The target is a CDI immunity protein domain-containing protein from Gammaproteobacteria.

Target sequence: MMNEYIFNKIDCDNDKYWVIKSFFNSLNLSEKLLDGVSNIINRTGFVINEMYCHFPDLNNYDPEWHFEGIMFGVCEDEIVVPESVGFSYVRLACEKYLQLHPEDSAKVSTLLAQLP

Starting nanobody, numbered sequentially along the chain: QVQLVESGGGVVQPGRSLRLSCAASGSISFIFRVGWYRQAPGKQRELVASIRTPIGRTNYADSVKGRFTISRDNSKNTMYLQMNSLKPEDTAVYYCYAYLRSDPPGTIVPLQNYWGQGTQVTVSS

The predicted pose of the binder on its target:
Amino acid sequence: MMNEYIFNKIDCDNDKYWVIKSFFNSLNLSEKLLDGVSNIINRTGFVINEMYCHFPDLNNYDPEWHFEGIMFGVCEDEIVVPESVGFSYVRLACEKYLQLHPEDSAKVSTLLAQLP
Amino acid sequence: QVQLVESGGGVVQPGRSLRLSCAASGSISFIFRVGWYRQAPGKQRELVASIRTPIGRTNYADSVKGRFTISRDNSKNTMYLQMNSLKPEDTAVYYCYAYLRSDPPGTIVPLQNYWGQGTQVTVSS
């Protein structure tokens, strides 16, 4: 299967949310986009290679877990965004994935139905 | 299979310094956070210092700011805690701590907690 970008022409200088787009592109290149989306929908933090998505844990001893929203990271770049922004990019990533992989329409439809 | 091994603890007089080391071994594919916690007798374990990787942000407990410095040696897969101007209230078992992933790359997993066995630091007059 050939890997293709979910988000083309990322503008790192002018796009406030370029880290999120890079995160989904990298996740898809690892052939794990739908698995990662499933984790995000369930608010389950995860790591794959040098990509990560984390949710707050106010009961964690480490104050770095006391943020609000959703954290996305790719290598040395990180952003924390409101849940509404994070989930809007999950939806957009799923829709673009479906354009590239129509054979997965049932899986994608199931995931889209679970989005807030 | 991941092990964290502390060293460098001991007994010192107030005002002196110690340097703790934490060597990580095993199959490590990603490190999110490393740090030091301590536990004095009869007290809860508390954060002393941490480094958030890969971004490099450090955090310190108020009681140690200006006296302790956390650092990493990337070439040795080792973390350090430089402890200056030690006080009797710094007496505790110091634990190395990491949130990291030991599974092969290319799989989605949650981060896992790893703790060292602890090294005793005693500051006595």
């Amino acid at each position: 299967m050939m890997n293709e970008y979910i988000f083309n022409k990322i503008d790192c200088d002018n796009d406030k949310y370029w880290v999120i787009k890079s995160f989904f592109n990298s996740l898809n290149l690892s052939e794990k986009l739908l698995d990662g989306v499933s984790n995000i929908i369930n608010r389950t933090g995860f790591v794959i290679n040098e990509m990560y998505c984390h949710f707050p844990d106010l009961n964690n001893y480490d104050p770095e877990w006391h943020f609000e929203g959703i954290m996305f990271g790719v290598c040395e770049d990180e952003i924390v965004v409101p849940e509404s922004v994070g989930f809007s990019y999950v939806r957009l990533a799923c829709e673009k994935y479906l354009q590239l992989h129509p054979e997965d329409s049932a899986k994608v439809s199931t995931l889209l139905a679970q989005l807030p | 299979q991941v092990q964290l091994v502390e060293s460098g603890g001991g007994v010192v007089q107030p005002g002196r310094s110690l340097r703790l080391s934490c060597a990580a071994s095993g199959s490590i594919s990603f490190i999110f956070r490393v740090g030091w916690y301590r536990q004095a007798p009869g007290k809860q374990r508390e954060l002393v210092a941490s480094i958030r990787t890969p971004i490099g942000r450090t955090n310190y407990a108020d009681s140690v700011k200006g006296r302790f410095t956390i650092s990493r040696d990337n070439s040795k897969n080792t973390m350090y805690l430089q402890m200056n101007s030690l006080k009797p209230e710094d007496t505790a078992v110091y634990y190395c701590y990491a949130y990291l992933r030991s599974d092969p790359p290319g799989t989605i997993v949650p981060l896992q907690n790893y703790w060292g066995q602890g090294t005793q630091v005693t500051v006595s007059s």

None of these binders has been made or tested, so every structure and binding effect is a prediction.

## Trial 1: Gly106

What happens with Gly106→Pro, in the binder's CDR3 loop?

Result: The mutation is predicted to be deleterious. The backbone of Gly106 hydrogen-bonds to the target's Asn49, whereas the proline variant cannot be placed on the target with confidence. Proline's ring restricts the backbone and removes its amide hydrogen, either of which might disturb this contact. The starting sequence remains the working design.

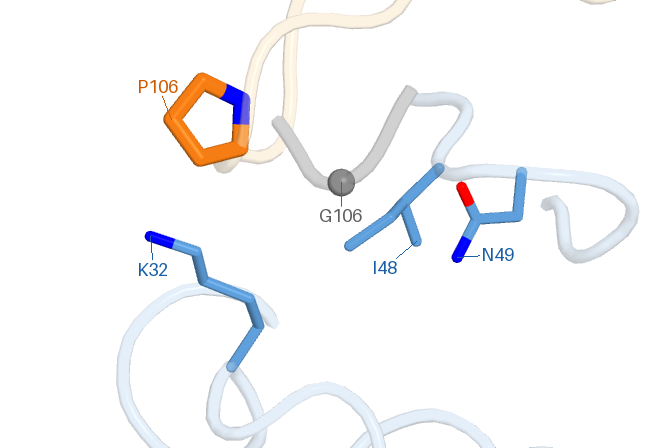
Gly106→Pro, laid onto the earlier design's pose near Lys32, Ile48 and Asn49, with the old side chain gray, the new one orange and target residues blue. Each close-up shows one of several predicted models, with close polar atoms joined by dashes; the text follows the consensus of the predictions, so the two can differ.

## Trial 2: Ile108

How does a polar side chain fare in CDR3, with Ile108→Asn?

Result: Binding is predicted to weaken, and the mutation is dropped. Ile108 nestles between Lys32 and Asp35 on a target helix and Phe46 and Ile48 on a target strand. The model is unsure how the asparagine variant sits, but a polar amide is plausibly a poor partner for those two hydrophobic strand residues.

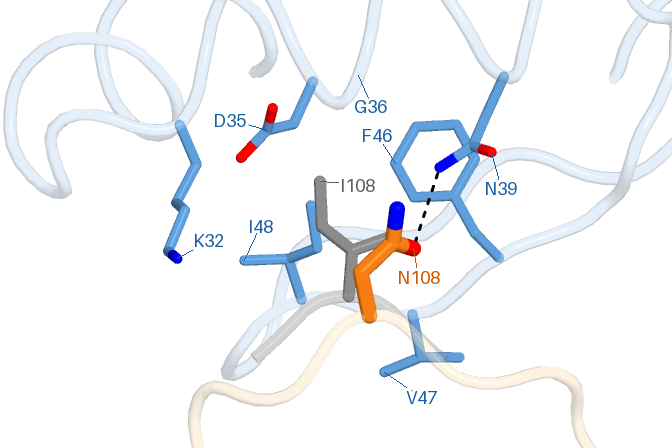
Ile108→Asn with the target's Lys32, Asp35, Phe46 and Ile48.

## Trial 3: Ile108

And what of a large aromatic at the same position, Ile108→Trp?

Result: This too is predicted to be harmful, so isoleucine stays. Again no reliable binding arrangement emerges. Tryptophan offers ample nonpolar surface, but its rigid double ring may be too bulky for the space between the target's helix and strand.

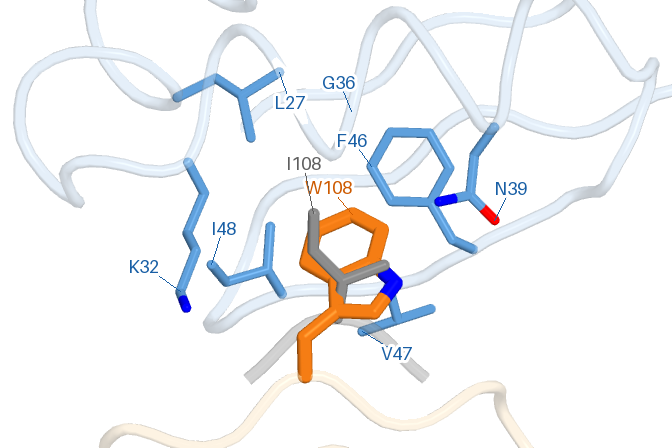
Ile108→Trp, laid onto the earlier design's pose near the target's Lys32, Phe46 and Ile48.

## Trial 4: Pro110

What does Pro110→Val do, further along CDR3?

Result: It is predicted to weaken binding and is set aside. Pro110 only grazes the target's Gly45 and Phe46, yet with valine the whole placement becomes uncertain. So little direct contact hardly explains the loss; proline's stiffness may instead help shape the loop.

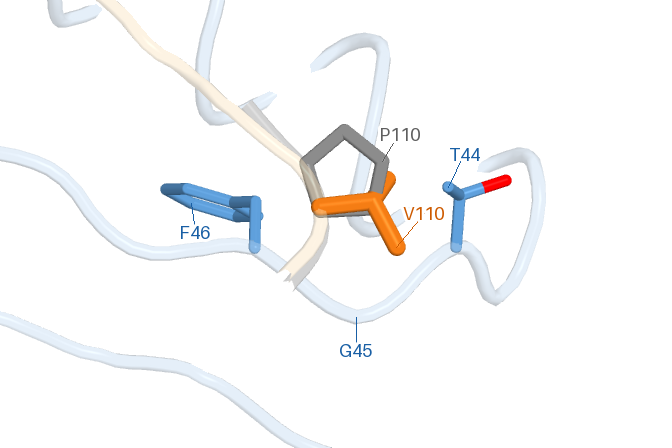
Pro110→Val beside the target's Thr44, Gly45 and Phe46.

## Trial 5: Val109

What follows when Val109→Gly removes a CDR3 side chain altogether?

Result: The mutation is predicted to be strongly beneficial, and it enters the working design. Valine and glycine make the same backbone-to-backbone hydrogen bond with the target's Val47, so the differences lie elsewhere. The binder's Arg33 gains a salt bridge to the target's Glu64, and its Tyr37 and Tyr99 gain hydrogen bonds to the target's Asp62.

In exchange, the binder's Arg33 and Leu47 stop packing against the target's Asp62 and Pro63, respectively, and its Asn59 loses a hydrogen bond to Glu64. Glycine's small size and backbone freedom may let the binder settle differently against this acidic loop.

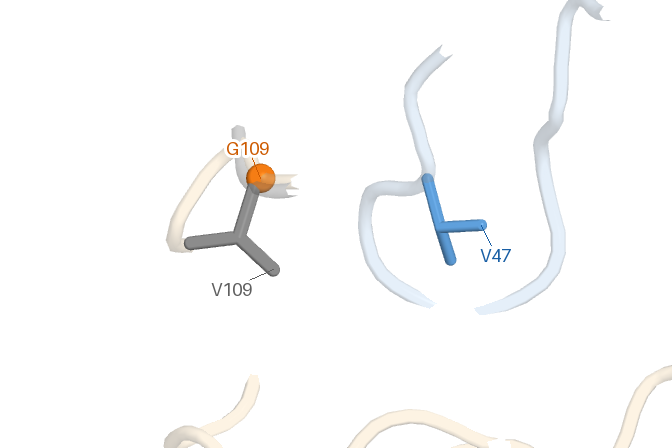
Val109→Gly next to the target's Val47.

## Trial 6: Arg33

Does it matter which positive residue CDR1 carries, as in Arg33→Lys?

Result: Lysine is predicted to strengthen binding greatly, and it joins Gly109 in the working design. Like arginine, it forms salt bridges with the target's Asp62 and Glu64 and rests against Glu64. The only other change is a lost hydrogen bond between the binder's Tyr99 and the target's Trp65, so the contacts do not explain the gain. Perhaps the slimmer lysine fits more comfortably.

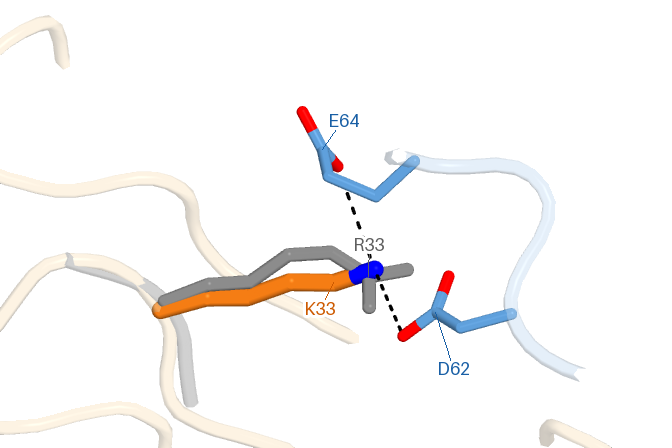
Arg33→Lys with the target's Asp62 and Glu64.

## Trial 7: Leu111

How does the interface respond to Leu111→Asn in CDR3?

Result: The mutation is predicted to be severely deleterious and is not kept. Leu111 lies against the target's Val47, His54 and Trp65, a largely nonpolar and aromatic surface. Asparagine merely brushes the first two and misses Trp65.

The binder's Lys33 and Pro54 also stop packing on the target's Glu64 and Glu76, respectively, and its Tyr99 loses the hydrogen bond to Asp62. Leucine's hydrophobic contact therefore seems to steady the wider interface.

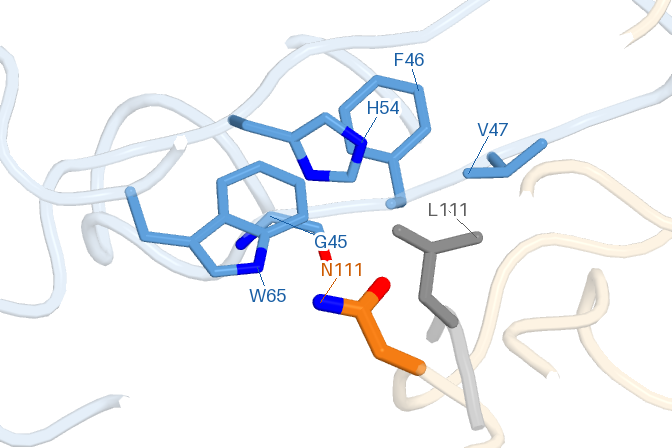
Leu111→Asn facing the target's Val47, His54 and Trp65.

## Trial 8: Tyr99

What is the effect of removing a single hydroxyl from CDR3, with Tyr99→Phe?

Result: Weaker binding is predicted, so the working design keeps tyrosine. Tyr99 hydrogen-bonds to the target's Asp62 and packs against both Asp62 and Trp65. Phenylalanine retains only the Trp65 contact, and the binder's Lys33 no longer rests on Glu64. A likely cost is that the bulky ring stays while nothing replaces its bond to the aspartate.

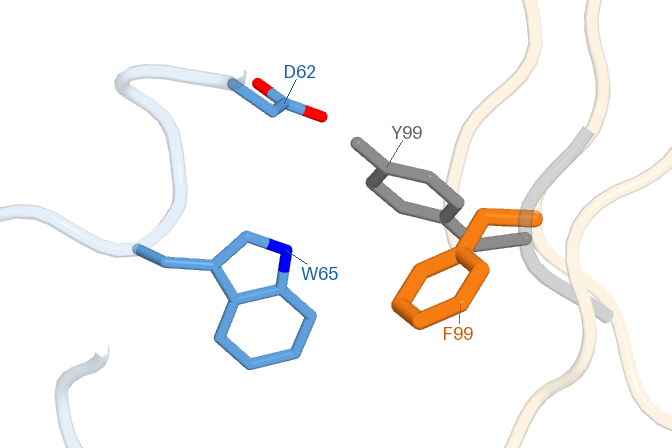
Tyr99→Phe with the target's Asp62 and Trp65.

## Trial 9: Gly109

What if CDR3 takes on an aromatic ring through Gly109→Phe?

Result: This is predicted to be very harmful, and glycine stays. The backbone hydrogen bond to the target's Val47 survives, but the ring finds no contact of its own. Meanwhile the binder's Lys33 loses its salt bridge to Glu64, and its Tyr99 loses both bonding and packing with Asp62. This roughly reverses the gains of trial 5, suggesting that a side chain here alters how the binder sits.

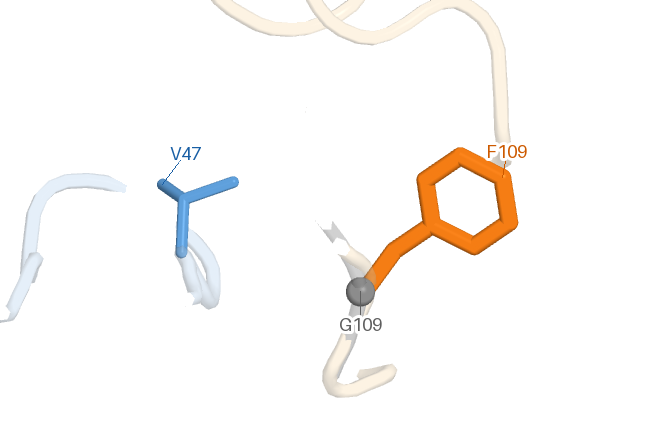
Gly109→Phe next to the target's Val47.

## Trial 10: Ile108

How does moving a side-chain branch, with Ile108→Leu, affect this CDR3 contact?

Result: The swap is predicted to be neutral and is not adopted. Leucine still packs against the target's Asp35, Phe46 and Ile48, giving up only Lys32. Taken with asparagine and tryptophan, this suggests that the site favors a medium-sized aliphatic residue but tolerates different branching.

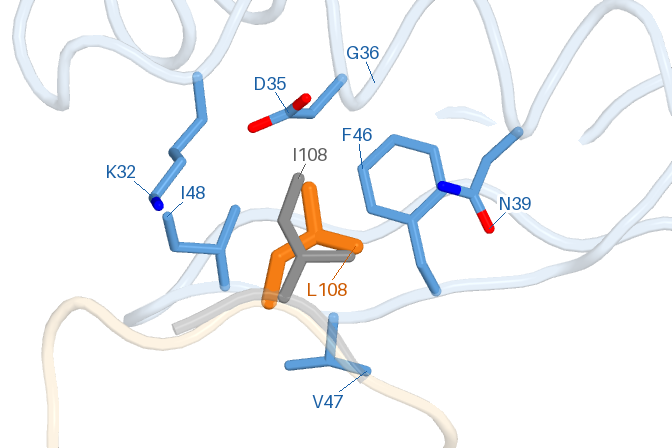
Ile108→Leu among the target's Lys32, Asp35, Phe46 and Ile48.

## Trial 11: Arg101

What happens when Arg101→Gln takes a charge out of CDR3?

Result: The mutation is predicted to weaken binding, so arginine is retained. Both residues pack against the target's Val47 and hydrogen-bond to its backbone, leaving the loss unexplained by contacts. Arginine may benefit from longer-range attraction to this acidic target, which neutral glutamine would lack.

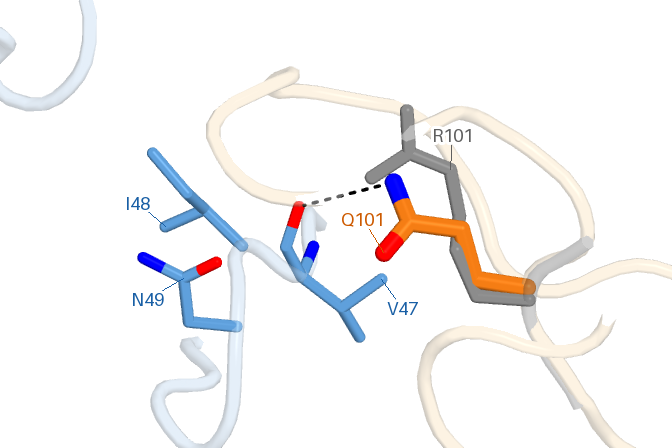
Arg101→Gln near the target's Val47, Ile48 and Asn49.

## Trial 12: Ile55

What comes of adding a charge to CDR2 with Ile55→Lys?

Result: It is predicted to be harmless but no help, and the working design is unchanged. Ile55 leans on the target's Glu76 and Glu78. Lysine keeps the Glu76 packing and adds a backbone hydrogen bond there, but leaves Glu78 and forms no salt bridge.

Its neighbors adjust. The binder's Thr53 now packs on the target's Tyr52, its Pro54 trades Cys75 for Glu78, and its Arg57 pairs with Glu78, while its Arg52 loses a hydrogen bond to Tyr52. These gains and losses appear to cancel.

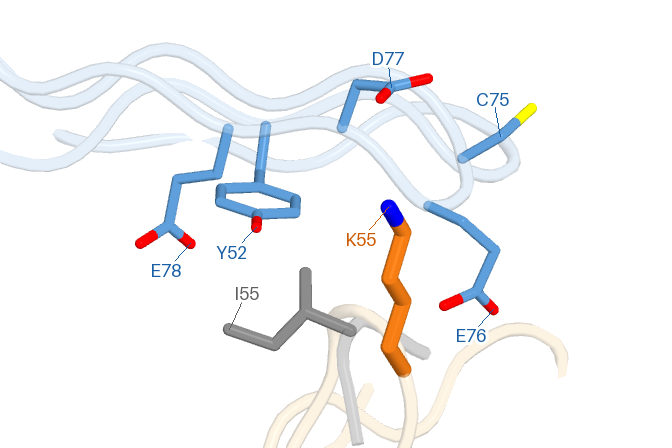
Ile55→Lys near the target's Tyr52, Glu76 and Glu78.

## Trial 13: Tyr99

How does CDR3 respond when Tyr99→Pro removes the aromatic ring?

Result: The predicted effect is neutral, and tyrosine remains. Proline makes no lasting contact with the target, giving up Asp62 and Trp65. However, the binder's Tyr97 now hydrogen-bonds to Asp62, and its Arg57 forms a salt bridge with Glu78. A smaller residue may allow Tyr97 to take over, something not seen with phenylalanine.

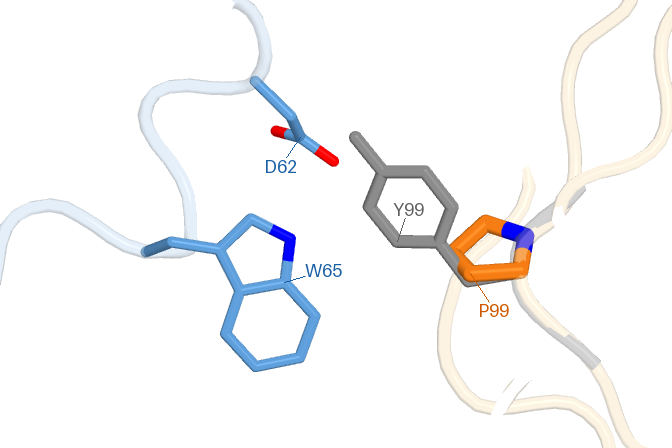
Tyr99→Pro near the target's Asp62 and Trp65.

## Trial 14: Lys33

What does a hydrophobic residue do in CDR1, with Lys33→Leu?

Result: Binding is predicted to stay about the same, and the mutation is not carried forward. Leucine packs against the target's Asp62 and Glu64 but cannot form lysine's salt bridges. The binder's Ser50 gains a hydrogen bond to Asp62, its Arg57 pairs with Glu78, and its Asn59 meets Pro63. Its Tyr99 lets go of Asp62, and its Ile55 of Glu78.

Since leucine matches lysine while arginine trails it, fit and compensation by neighbors may matter more here than charge alone.

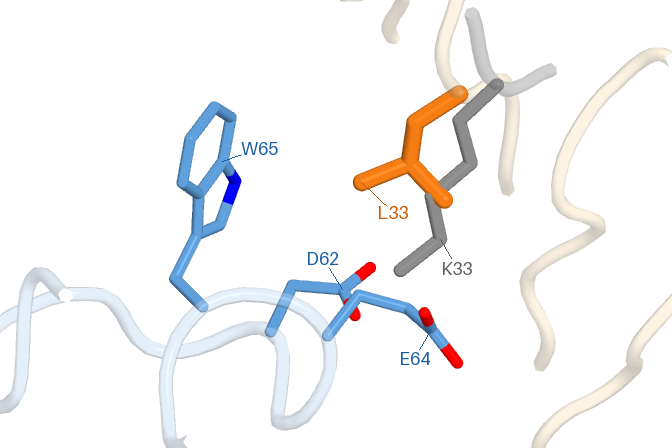
Lys33→Leu with the target's Asp62, Glu64 and Trp65.

## Trial 15: Gly109

What about an acidic side chain in CDR3, through Gly109→Asp?

Result: A large loss of binding is predicted, and glycine is kept. The backbone hydrogen bond to the target's Val47 persists and no other contact changes, so the contacts offer no explanation. Repulsion from the acidic target could contribute. Yet valine and phenylalanine also fall far behind glycine, pointing to a need for minimal bulk or an unusually flexible backbone.

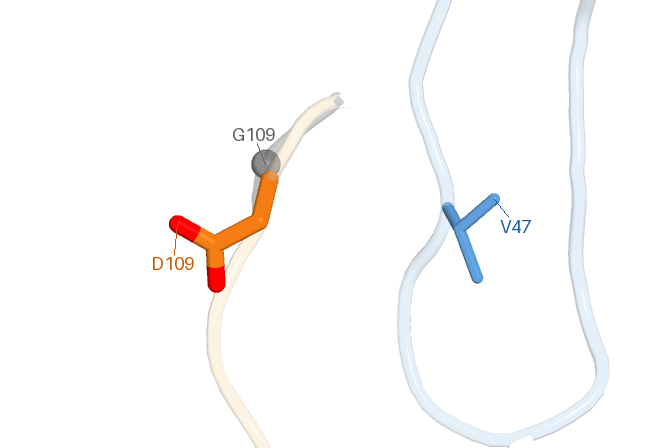
Gly109→Asp next to the target's Val47.

## Trial 16: Tyr99

How does a small branched residue fare in CDR3, with Tyr99→Val?

Result: The mutation is predicted to be neutral and is not taken up. Valine only skims the target's Asp62 and Trp65, where tyrosine packs closely, but the binder's Tyr97 again supplies a hydrogen bond to Asp62. Across the variants at position 99, those that keep a tyrosine bonded to Asp62 hold their ground, suggesting that this bond matters more than which residue provides it.

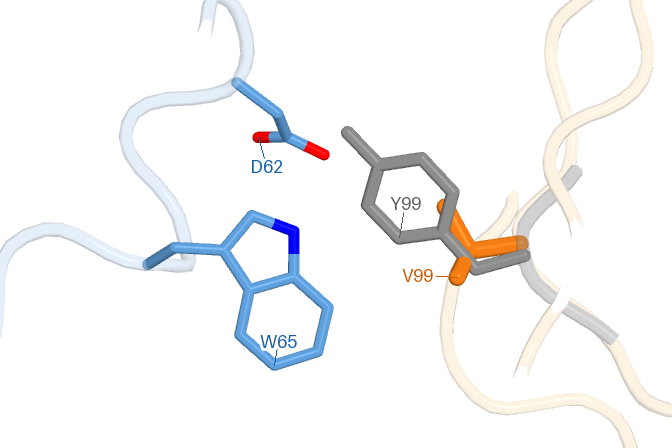
Tyr99→Val near the target's Asp62 and Trp65.

## What the target wants

The best design overall carries Arg33→Lys + Val109→Gly. It is predicted to bind far more strongly than the starting nanobody, with a confidently modelled interface.

Final sequence: QVQLVESGGGVVQPGRSLRLSCAASGSISFIFKVGWYRQAPGKQRELVASIRTPIGRTNYADSVKGRFTISRDNSKNTMYLQMNSLKPEDTAVYYCYAYLRSDPPGTIGPLQNYWGQGTQVTVSS

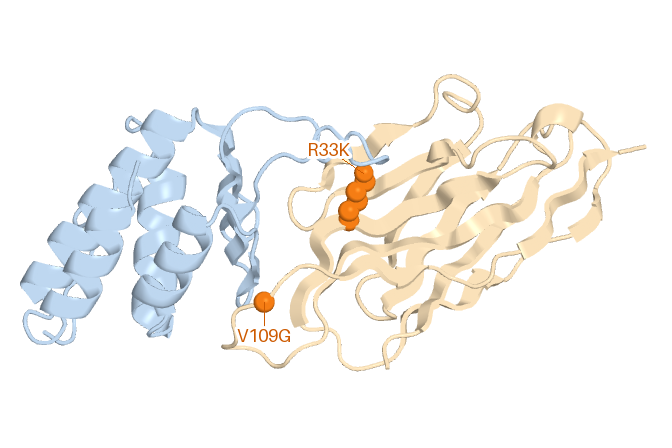
The whole final complex, with the target pale blue, the binder pale orange and the mutations Arg33→Lys + Val109→Gly as orange spheres.

The predictions favor a CDR3 that follows the target's strand from Phe46 to Ile48. On the binder, that means isoleucine or leucine at 108, glycine at 109 for backbone pairing with Val47, and hydrophobic leucine at 111 against Val47, His54 and Trp65. They also favor keeping Arg101, Gly106 and Pro110.

At the target's acidic loop around Asp62 and Glu64, they favor lysine or leucine over arginine at binder position 33, and a hydrogen bond to Asp62 from the binder's Tyr99 or Tyr97. The binder's Phe30 and Phe32 add aromatic packing around the target's Tyr52, and its Arg52 bridges Glu64 and Glu78, though none of these three was varied. Binder position 55 accepts isoleucine or lysine.

The substitutions to avoid, according to the predictions, are asparagine at 108 or 111, tryptophan at 108, phenylalanine at 99, glutamine at 101, proline at 106, valine at 110, and any of the side chains tried at 109.